Target, a TonB family protein from Acidiphilium sp. PM: MHVTQTMRMLGVNGTAFIEFTLAPNGKLLSAQVYRSSGNPLIDRAALDAVRHHRFPPFPGTEDKTFAVPIEIRVGE

Starting antibody Fv: VH: EVKLVESGGGLVKPGGSLKLSCTASGITLSNNRISWVRQIPEKRLEWVASILSLGYIDYPDSVKGRFTISRDNVRNILYLQMSSLRSEDTALYYCARLARRSYWGQGTLVTVSS VL: DIVMTQAAFSNPVTLGTSASISCRSTKSLDDDYGDIQFYWYLQKPGQSPQLLIYQVSKRASGVPDRFSSSGSGTDFTLRISRVEAEDVGVYYCAQRLQRTDTFGGGTKLEIK

Structure prediction before any mutation:
């Protein structure tokens, strides 16, 4: 089962807050749910969105940690 | 070199208030989850507040409503406003980054005693 | 709330031998898709805590390879091979499940 089929069947939407850490070269070092949407399918989709995103590099030598809302909307 | 330096600790009576500061250099507080952690003498560590890069804030139930974390992004200073202090709040208070690169200050002592 | 439980003292060890320190949580820390936020800290006498292990098994920068950690679910173990005098101190486990952090009560490493 792939994500598109599951999302279409459920028709869910929601927002999960994902905390993630980037190295200065833009590499994703970690990602975890900070605040759950209340729906594990939405939380999984939000984590996948962060993991598949390509982050630009940034100056300096220290990694950075962010917590951002990821809104998932599913159409028919 | 990363440095976190806490200040503002001292002796205070129950029911009183105290504001702690943490001055940071070598690290930008607004790019990180930064926390206050206290250590009761000769006992366990207890997390008491965190502020995240976008300003989301969390507290445990033990201090919620009594403690307020805040951050001055321009001066790169973290604060902990404590009110309605109790004897069980007596502890060494650390400013800390609790991440894969961990940084802790030396702590500032708060003593709540009549 | 999640409680992290550790014995207050390790079994005393002879310098150069191995030590094990256990930590147990009241709730599983497993996560199918996120990284597990489980940590080990060492507090040497008179010092602030220092990070040894993050994400269950990854050594922090500058930590010797004689420190290792494993575990899943509710049970986690720190192992120290070839214990040295500088390893004396209190070892704390810690977790971050979503919004909150909790620390274990600490395990004091004792040398015979």
């Amino acid at each position: 089962m792939h994500v598109t089929q599951t999302m279409r069947m459920l028709g869910v939407n929601g927002t999960a807050f994902i905390e993630f850490t980037l190295a200065p070269n833009g590499k994703l070092l970690s990602a975890q749910v900070y605040r759950s949407s209340g729906n594990p399918l939405i939380d999984r989709a939000a984590l996948d969105a962060v993991r598949h995103h390509r982050f630009p590099p940034f100056p300096g030598t220290e990694d950075k940690t962010f917590a951002v809302p990821i809104e998932i909307r599913v159409g028919e | 070199e990363v440095k976190l330096v806490e200040s503002g600790g001292g002796l205070v009576k129950p029911g009183g208030s105290l504001k702690l500061s943490c001055t940071a250099s070598g690290i930008t507080l607004s790019n990180n989850r930064i926390s206050w952690v206290r250590q009761i003498p000769e006992k366990r560590l207890e997390w008491v507040a965190s502020i995240l890069s976008l300003g989301y804030i969390d507290y445990p139930d033990s201090v919620k409503g009594r403690f307020t974390i805040s951050r001055d992004n321009v001066r790169n200073i973290l604060y902990l406003q404590m009110s309605s202090l109790r004897s069980e709040d007596t502890a060494l208070y650390y400013c800390a980054r609790l991440a894969r690169r961990s940084y802790w200050g030396q702590g500032t002592l708060v003593t709540v005693s009549s | 709330d999640i409680v992290m439980t550790q014995a207050a003292f390790s079994n005393p060890v002879t310098l150069g031998t191995s030590a094990s320190i256990s930590c147990r949580s009241t709730k599983s820390l497993d996560d199918d898709y996120g990284d597990i936020q489980f940590y080990w800290y060492l507090q040497k006498p008179g010092q602030s805590p220092q990070l040894l292990i993050y994400q269950v098994s990854k050594r922090a920068s500058g930590v010797p390879d004689r420190f290792s950690s494993s575990g899943s679910g509710t049970d986690f173990t720190l192992r120290i091979s070839r214990v040295e005098a500088e390893d004396v101190g209190v070892y704390y486990c810690a977790q971050r499940l979503q919004r909150t952090d909790t620390f274990g009560g600490g395990t004091k490493l004792e040398i015979k």

The site spans the target's strands around Phe17, Glu19, Leu29 to Arg35 and Lys64 to Pro69, an acidic loop containing Glu62 and Asp63, and a helical face bearing Arg44 and Arg51. At the start, the heavy chain covers the acidic loop and the strand after it, the light chain lies along Ser30 to Arg35 and reaches the helix, and the two meet at target Tyr34. Numbering is sequential along each chain.

All structures and outcomes here are computed, not measured: each mutation is judged by how favorable its predicted interface looks. Each mutant is made from and compared with the parent, the best design so far.

## Mutant 1: heavy-chain Ser53

Methionine in place of heavy-chain Ser53 ranks about level with the parent and is not kept. The serine, in CDR-H2, only grazes target Thr65, Phe66 and Ala67, whereas the longer, nonpolar methionine rests against Phe66. Losses elsewhere may offset this: heavy-chain Leu52 leaves target Ala67, Leu54 leaves Val68, and Tyr103 drops its hydrogen bond to Glu62.

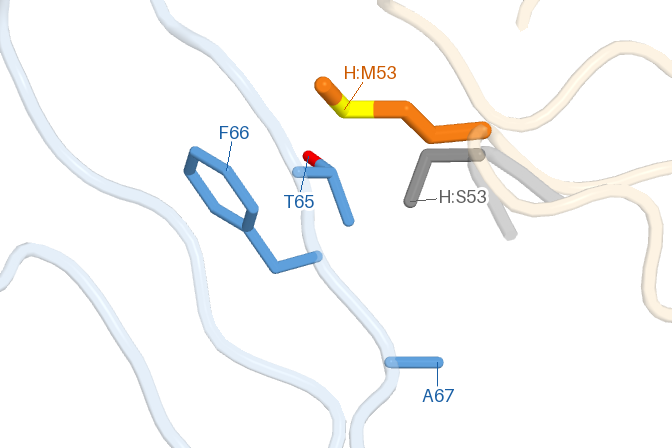
Methionine in place of heavy-chain Ser53 beside target Thr65, Phe66 and Ala67, with the old side chain gray, the new one orange and target residues blue. Each close-up shows one of several predicted models, with close polar atoms joined by dashes; the text goes by what most predictions agree on, which may be fewer bonds.

## Mutant 2: heavy-chain Leu52 and Tyr56

Tryptophan in place of heavy-chain Leu52, with asparagine in place of Tyr56, is predicted to destabilize the complex, and the parent stays. In the parent, the leucine lies against target Tyr34 and Ala67, and the tyrosine against Phe17 and Tyr34. The mutant cannot be placed reliably, so its contacts are unknown. Tryptophan may crowd this patch, or asparagine may leave its aromatic rings uncovered.

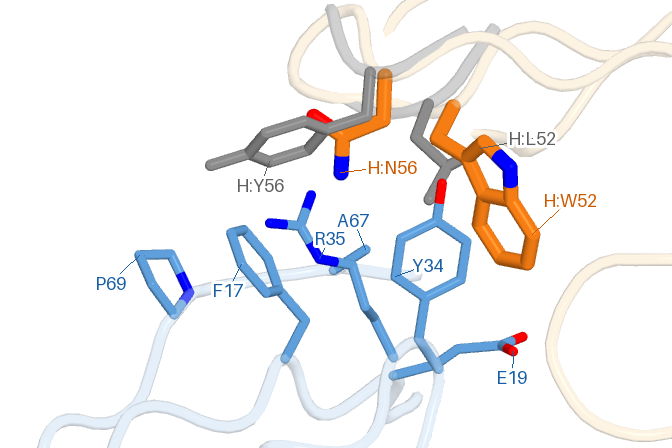
Tryptophan in place of heavy-chain Leu52 and asparagine in place of Tyr56, with target Phe17, Tyr34 and Ala67.

## Mutant 3: heavy-chain Leu52

With glutamine in place of heavy-chain Leu52, the ranking hardly moves, and leucine is retained. Glutamine keeps the packing against target Tyr34 and Ala67, and its amide hydrogen-bonds to Glu19. Meanwhile, the salt bridge to Glu19 passes from heavy-chain Arg33 to light-chain Arg96. Position 52 apparently accepts a polar side chain of similar size.

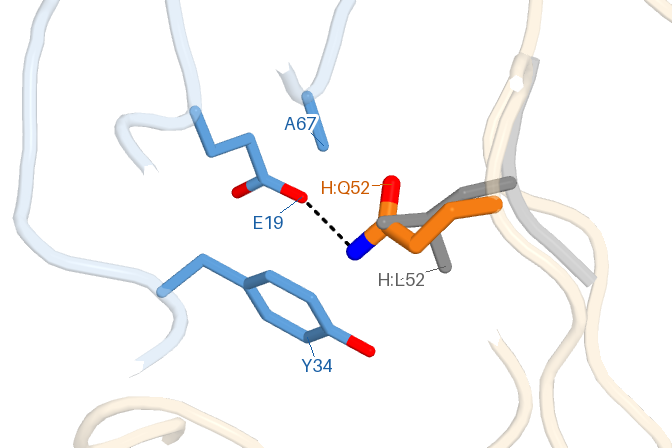
Glutamine in place of heavy-chain Leu52, with target Glu19, Tyr34 and Ala67.

## Mutant 4: heavy-chain Asn31

Glycine in place of heavy-chain Asn31 brings no clear predicted change and is set aside. The CDR-H1 asparagine leans on target Lys64 and forms a backbone hydrogen bond with Thr65, while glycine merely brushes them. Light-chain Arg99 also stops packing against target Arg35. The contacts at position 31 seem to contribute little.

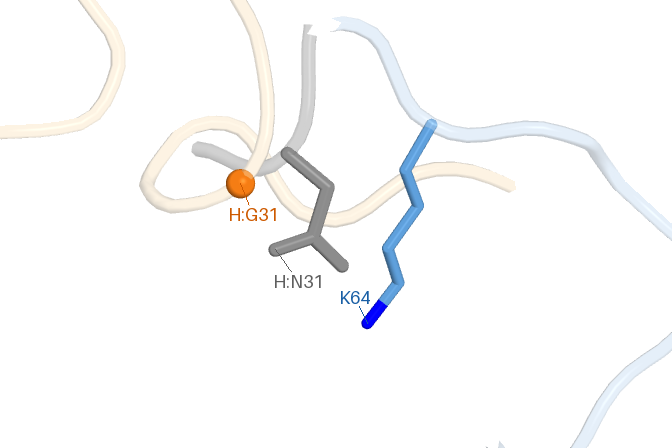
Glycine in place of heavy-chain Asn31, next to target Lys64.

## Mutant 5: light-chain Gly34 and Asp35

Phenylalanine in place of light-chain Gly34, with asparagine in place of Asp35, scores below the parent and is dropped. In the parent's CDR-L1, the glycine sits just within reach of target Ala31, Gln32, Leu47 and Arg51. The aspartate packs against Ser30 and hydrogen-bonds to the Ala31 backbone through both its own backbone and its side chain. The mutant's pose is uncertain. A ring may not fit where glycine sits, or the lost charge may matter.

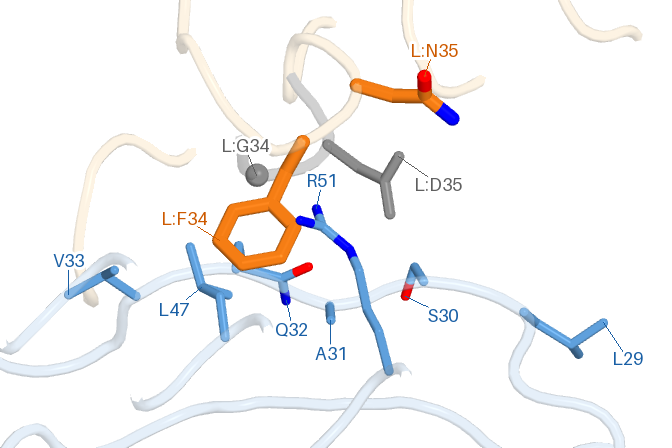
Phenylalanine in place of light-chain Gly34 and asparagine in place of Asp35, laid onto the parent's pose near target Ser30, Ala31, Leu47 and Arg51.

## Mutant 6: light-chain Tyr33 and Gln98

Aspartate in place of light-chain Tyr33, with arginine in place of Gln98, is predicted to stabilize the complex, and this mutant becomes the parent. The tyrosine faces the target helix, packing against and hydrogen-bonding to Arg44 while its backbone bonds to Arg51. The aspartate instead packs against target Val33 and pairs with it backbone to backbone, despite the like charge of nearby Asp43. In CDR-L3, arginine keeps glutamine's contact with target Tyr34 and extends to Val33. Closer pairing with the strand may explain the gain, though neither mutation can be credited alone.

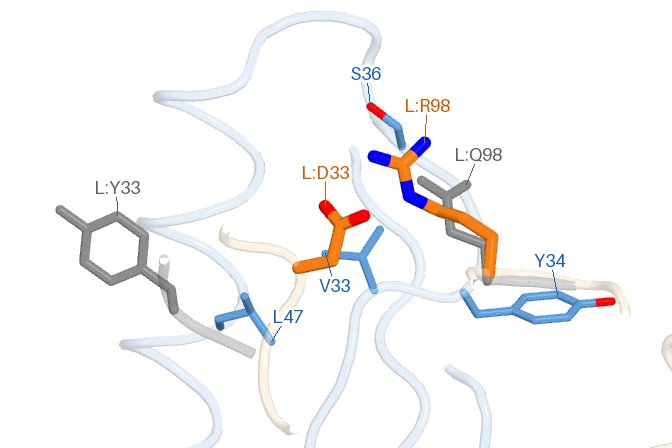
Aspartate in place of light-chain Tyr33 and arginine in place of Gln98, with the old binder laid onto the new pose near target Val33 and Tyr34.

## Mutant 7: light-chain Asp33

Phenylalanine in place of light-chain Asp33 is a large predicted loss, so aspartate stays. The mutation removes the like-charge pairing with target Asp43, yet no dependable pose emerges. A bulky ring may be incompatible with the parent's close approach to target Val33. The earlier tyrosine is bulky too, but it sits against the helix and has a hydroxyl for hydrogen bonding, which phenylalanine lacks.

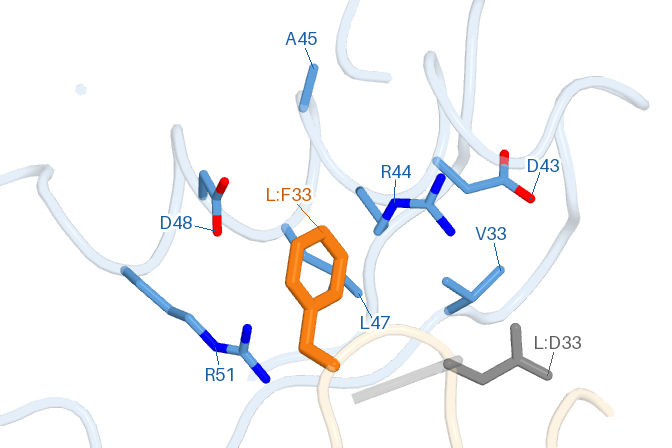
Phenylalanine in place of light-chain Asp33, laid onto the parent's pose near target Val33, Asp43, Arg44 and Leu47.

## Mutant 8: light-chain Asp35

Glutamate in place of light-chain Asp35 ranks lower and is discarded. The charge is unchanged, but the packing against target Ser30 and the hydrogen bonds to the Ala31 backbone give way to glancing contact. The extra methylene probably prevents the loop's backbone and carboxylate from engaging the strand together.

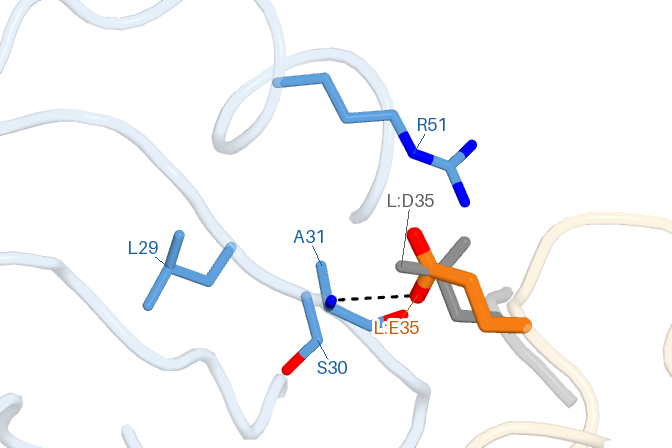
Glutamate in place of light-chain Asp35, with target Ser30, Ala31 and Arg51.

## Mutant 9: heavy-chain Asp58 and light-chain Arg99

Tyrosine in place of heavy-chain Asp58, with leucine in place of light-chain Arg99, scores far below the parent, which is retained. Both original residues pack against target Tyr34, and the aspartate also hydrogen-bonds to it. The mutant has no reliable pose. Disturbing the surroundings of Tyr34 from both chains plausibly outweighs any relief of repulsion between light-chain Arg99 and target Arg35.

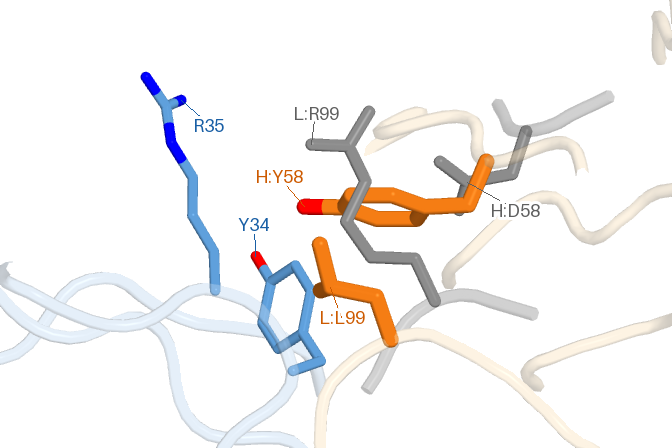
Tyrosine in place of heavy-chain Asp58 and leucine in place of light-chain Arg99, with target Tyr34 and Arg35.

## Mutant 10: light-chain Val56

Isoleucine in place of light-chain Val56 ranks higher and is carried forward. Neither residue at this CDR-L2 position makes lasting contact with the target, so the contacts do not explain the gain. The extra methyl group might adjust packing within the antibody.

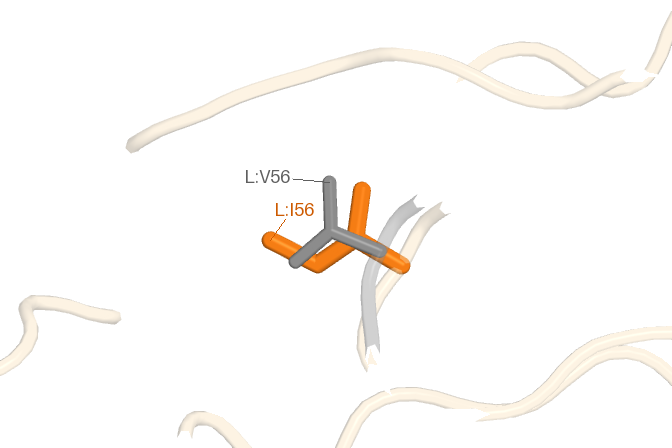
Isoleucine in place of light-chain Val56, with no target residue close enough to be drawn.

## Mutant 11: heavy-chain Leu54 and light-chain Arg98

Glycine in place of heavy-chain Leu54, with leucine in place of light-chain Arg98, is expected to hurt and is not adopted. Glycine gives up the leucine's packing against target Gln5 and Val68, and the new light-chain leucine scarcely reaches Tyr34, against which the arginine rests. Light-chain Asp33 also trades its packing and backbone bond with target Val33 for a salt bridge to Arg44. That bridge, and new packing of heavy-chain Tyr56 against target Ala67, apparently fail to compensate.

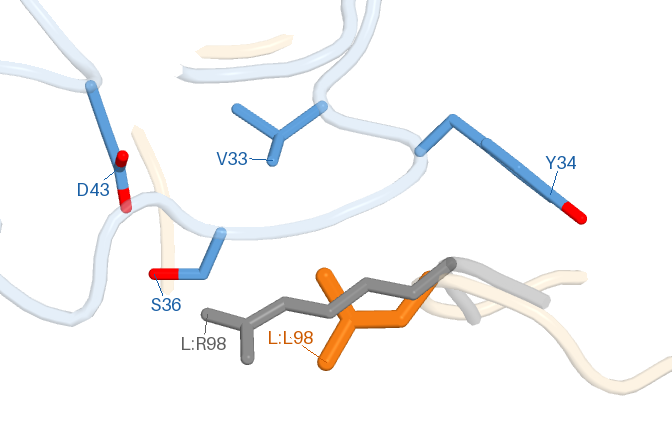
Leucine in place of light-chain Arg98, with target Val33 and Tyr34.

## Mutant 12: heavy-chain Arg33 and light-chain Arg99

Threonine in place of both heavy-chain Arg33 and light-chain Arg99 is predicted to destabilize the complex severely, and both arginines stay. In the parent, the first forms a salt bridge with target Glu19 and the second lies against Tyr34 and Arg35. Short, neutral threonine is unlikely to fill either role, and the mutant's placement is uncertain. Mutant 9 also replaces Arg99, which suggests that it matters, but each case includes a second mutation.

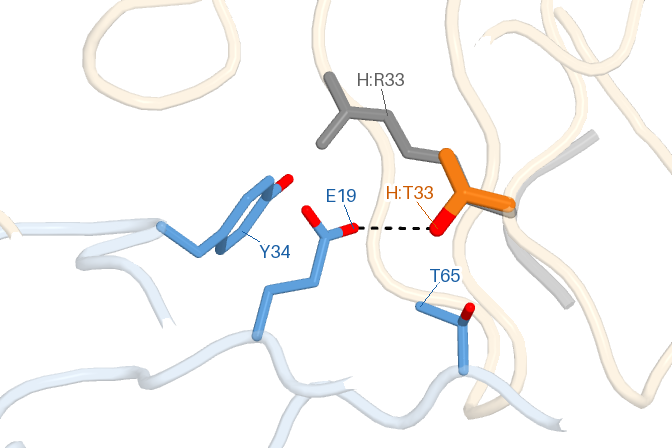
Threonine in place of heavy-chain Arg33, with target Glu19, Tyr34 and Thr65.

## Mutant 13: heavy-chain Leu98 and Ala99

Asparagine in place of both heavy-chain Leu98 and Ala99 is a predicted gain, giving a new parent. Neither original CDR-H3 residue holds a contact with the target. Asn98 also stays clear, but Asn99 settles against target Asp63, where a small polar side chain may suit the acidic loop. Elsewhere, heavy-chain Tyr56 gains packing against target Ala67, and light-chain Arg98 comes off Tyr34. The benefit cannot be assigned to either asparagine alone.

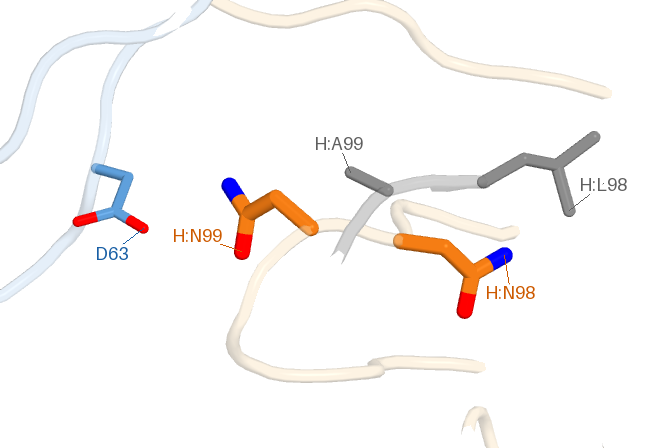
Asparagine in place of heavy-chain Leu98 and Ala99, near target Asp63.

## Mutant 14: heavy-chain Gly55 and light-chain Asp101

Alanine in place of heavy-chain Gly55, with serine in place of light-chain Asp101, scores about even with the parent and is not kept. Neither original residue holds a target contact; afterward, only the alanine comes close, skimming target Arg35. Heavy-chain Leu52 shifts from target Tyr34 to Thr65 and Phe66, and Tyr56 hydrogen-bonds to the Ala67 backbone, while heavy-chain Ser53 and Val2 lose their packing against Phe66 and Glu62, respectively. These exchanges seem to cancel.

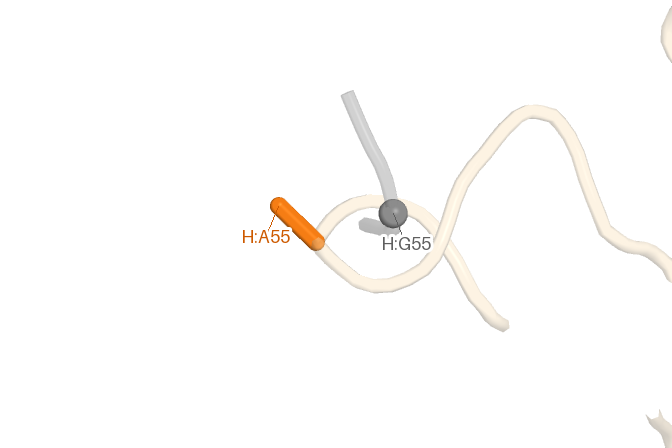
Alanine in place of heavy-chain Gly55, with no target residue close enough to be drawn.

## Mutant 15: heavy-chain Asn99

Tyrosine in place of heavy-chain Asn99 ranks lower, so asparagine remains. The ring leaves target Asp63 to pack against Thr21, Leu29 and Ser30, with hydrogen bonds to Ser30 and the Leu29 backbone. However, light-chain Asp35 loses its packing against target Ala31. Tyrosine may intrude on the strand that CDR-L1 holds, at a cost its new contacts do not repay.

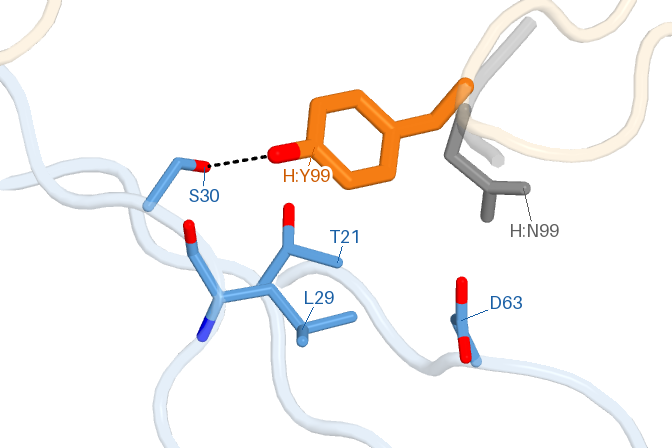
Tyrosine in place of heavy-chain Asn99, with target Thr21, Leu29, Ser30 and Asp63.

## The resulting design

Mutant 13 is the best overall, ranking far above the start with a confidently predicted interface. It carries light-chain Asp33, Ile56 and Arg98, and heavy-chain Asn98 and Asn99.

Final sequence: VH: EVKLVESGGGLVKPGGSLKLSCTASGITLSNNRISWVRQIPEKRLEWVASILSLGYIDYPDSVKGRFTISRDNVRNILYLQMSSLRSEDTALYYCARNNRRSYWGQGTLVTVSS VL: DIVMTQAAFSNPVTLGTSASISCRSTKSLDDDDGDIQFYWYLQKPGQSPQLLIYQISKRASGVPDRFSSSGSGTDFTLRISRVEAEDVGVYYCAQRLRRTDTFGGGTKLEIK

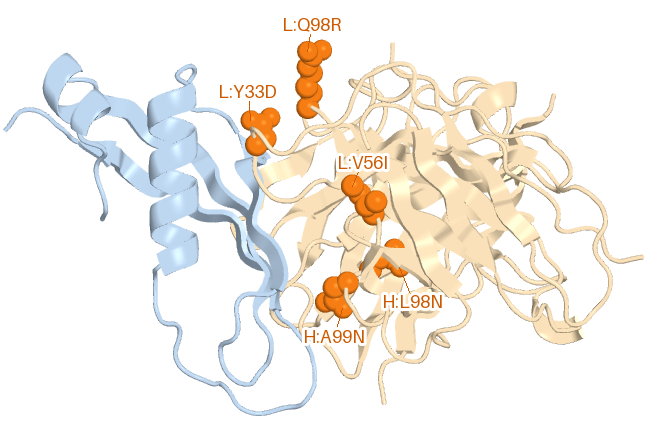
The whole final complex, with the target pale blue, the binder pale orange and side chains that differ from the start as orange spheres.

## What this target wants

Along target Ser30 to Val33, the predictions favor backbone pairing with CDR-L1 and short acidic side chains. Light-chain Asp33 pairs with Val33, and Asp35 holds Ala31 while forming a salt bridge with Arg51. Phenylalanine at 33 and glutamate at 35 are best avoided.

Around target Tyr34, Phe17 and Val68, the favored designs keep the nonpolar and aromatic packing of heavy-chain Leu52, Leu54 and Tyr56, the hydrogen bond from heavy-chain Asp58, and the long light-chain Arg99. Glutamine is tolerated at 52, but the paired mutations that markedly shrink or enlarge these residues rank lower.

For the target's acidic residues, the modelled interface relies on arginines: heavy-chain Arg33 at Glu19, Arg97 and Arg101 at Glu62, and Arg100 at Asp63, although the CDR-H3 arginines are untested. Beside them, the predictions prefer compact asparagine to tyrosine at heavy-chain 99, and added contacts are not favored when they displace those already holding the strands.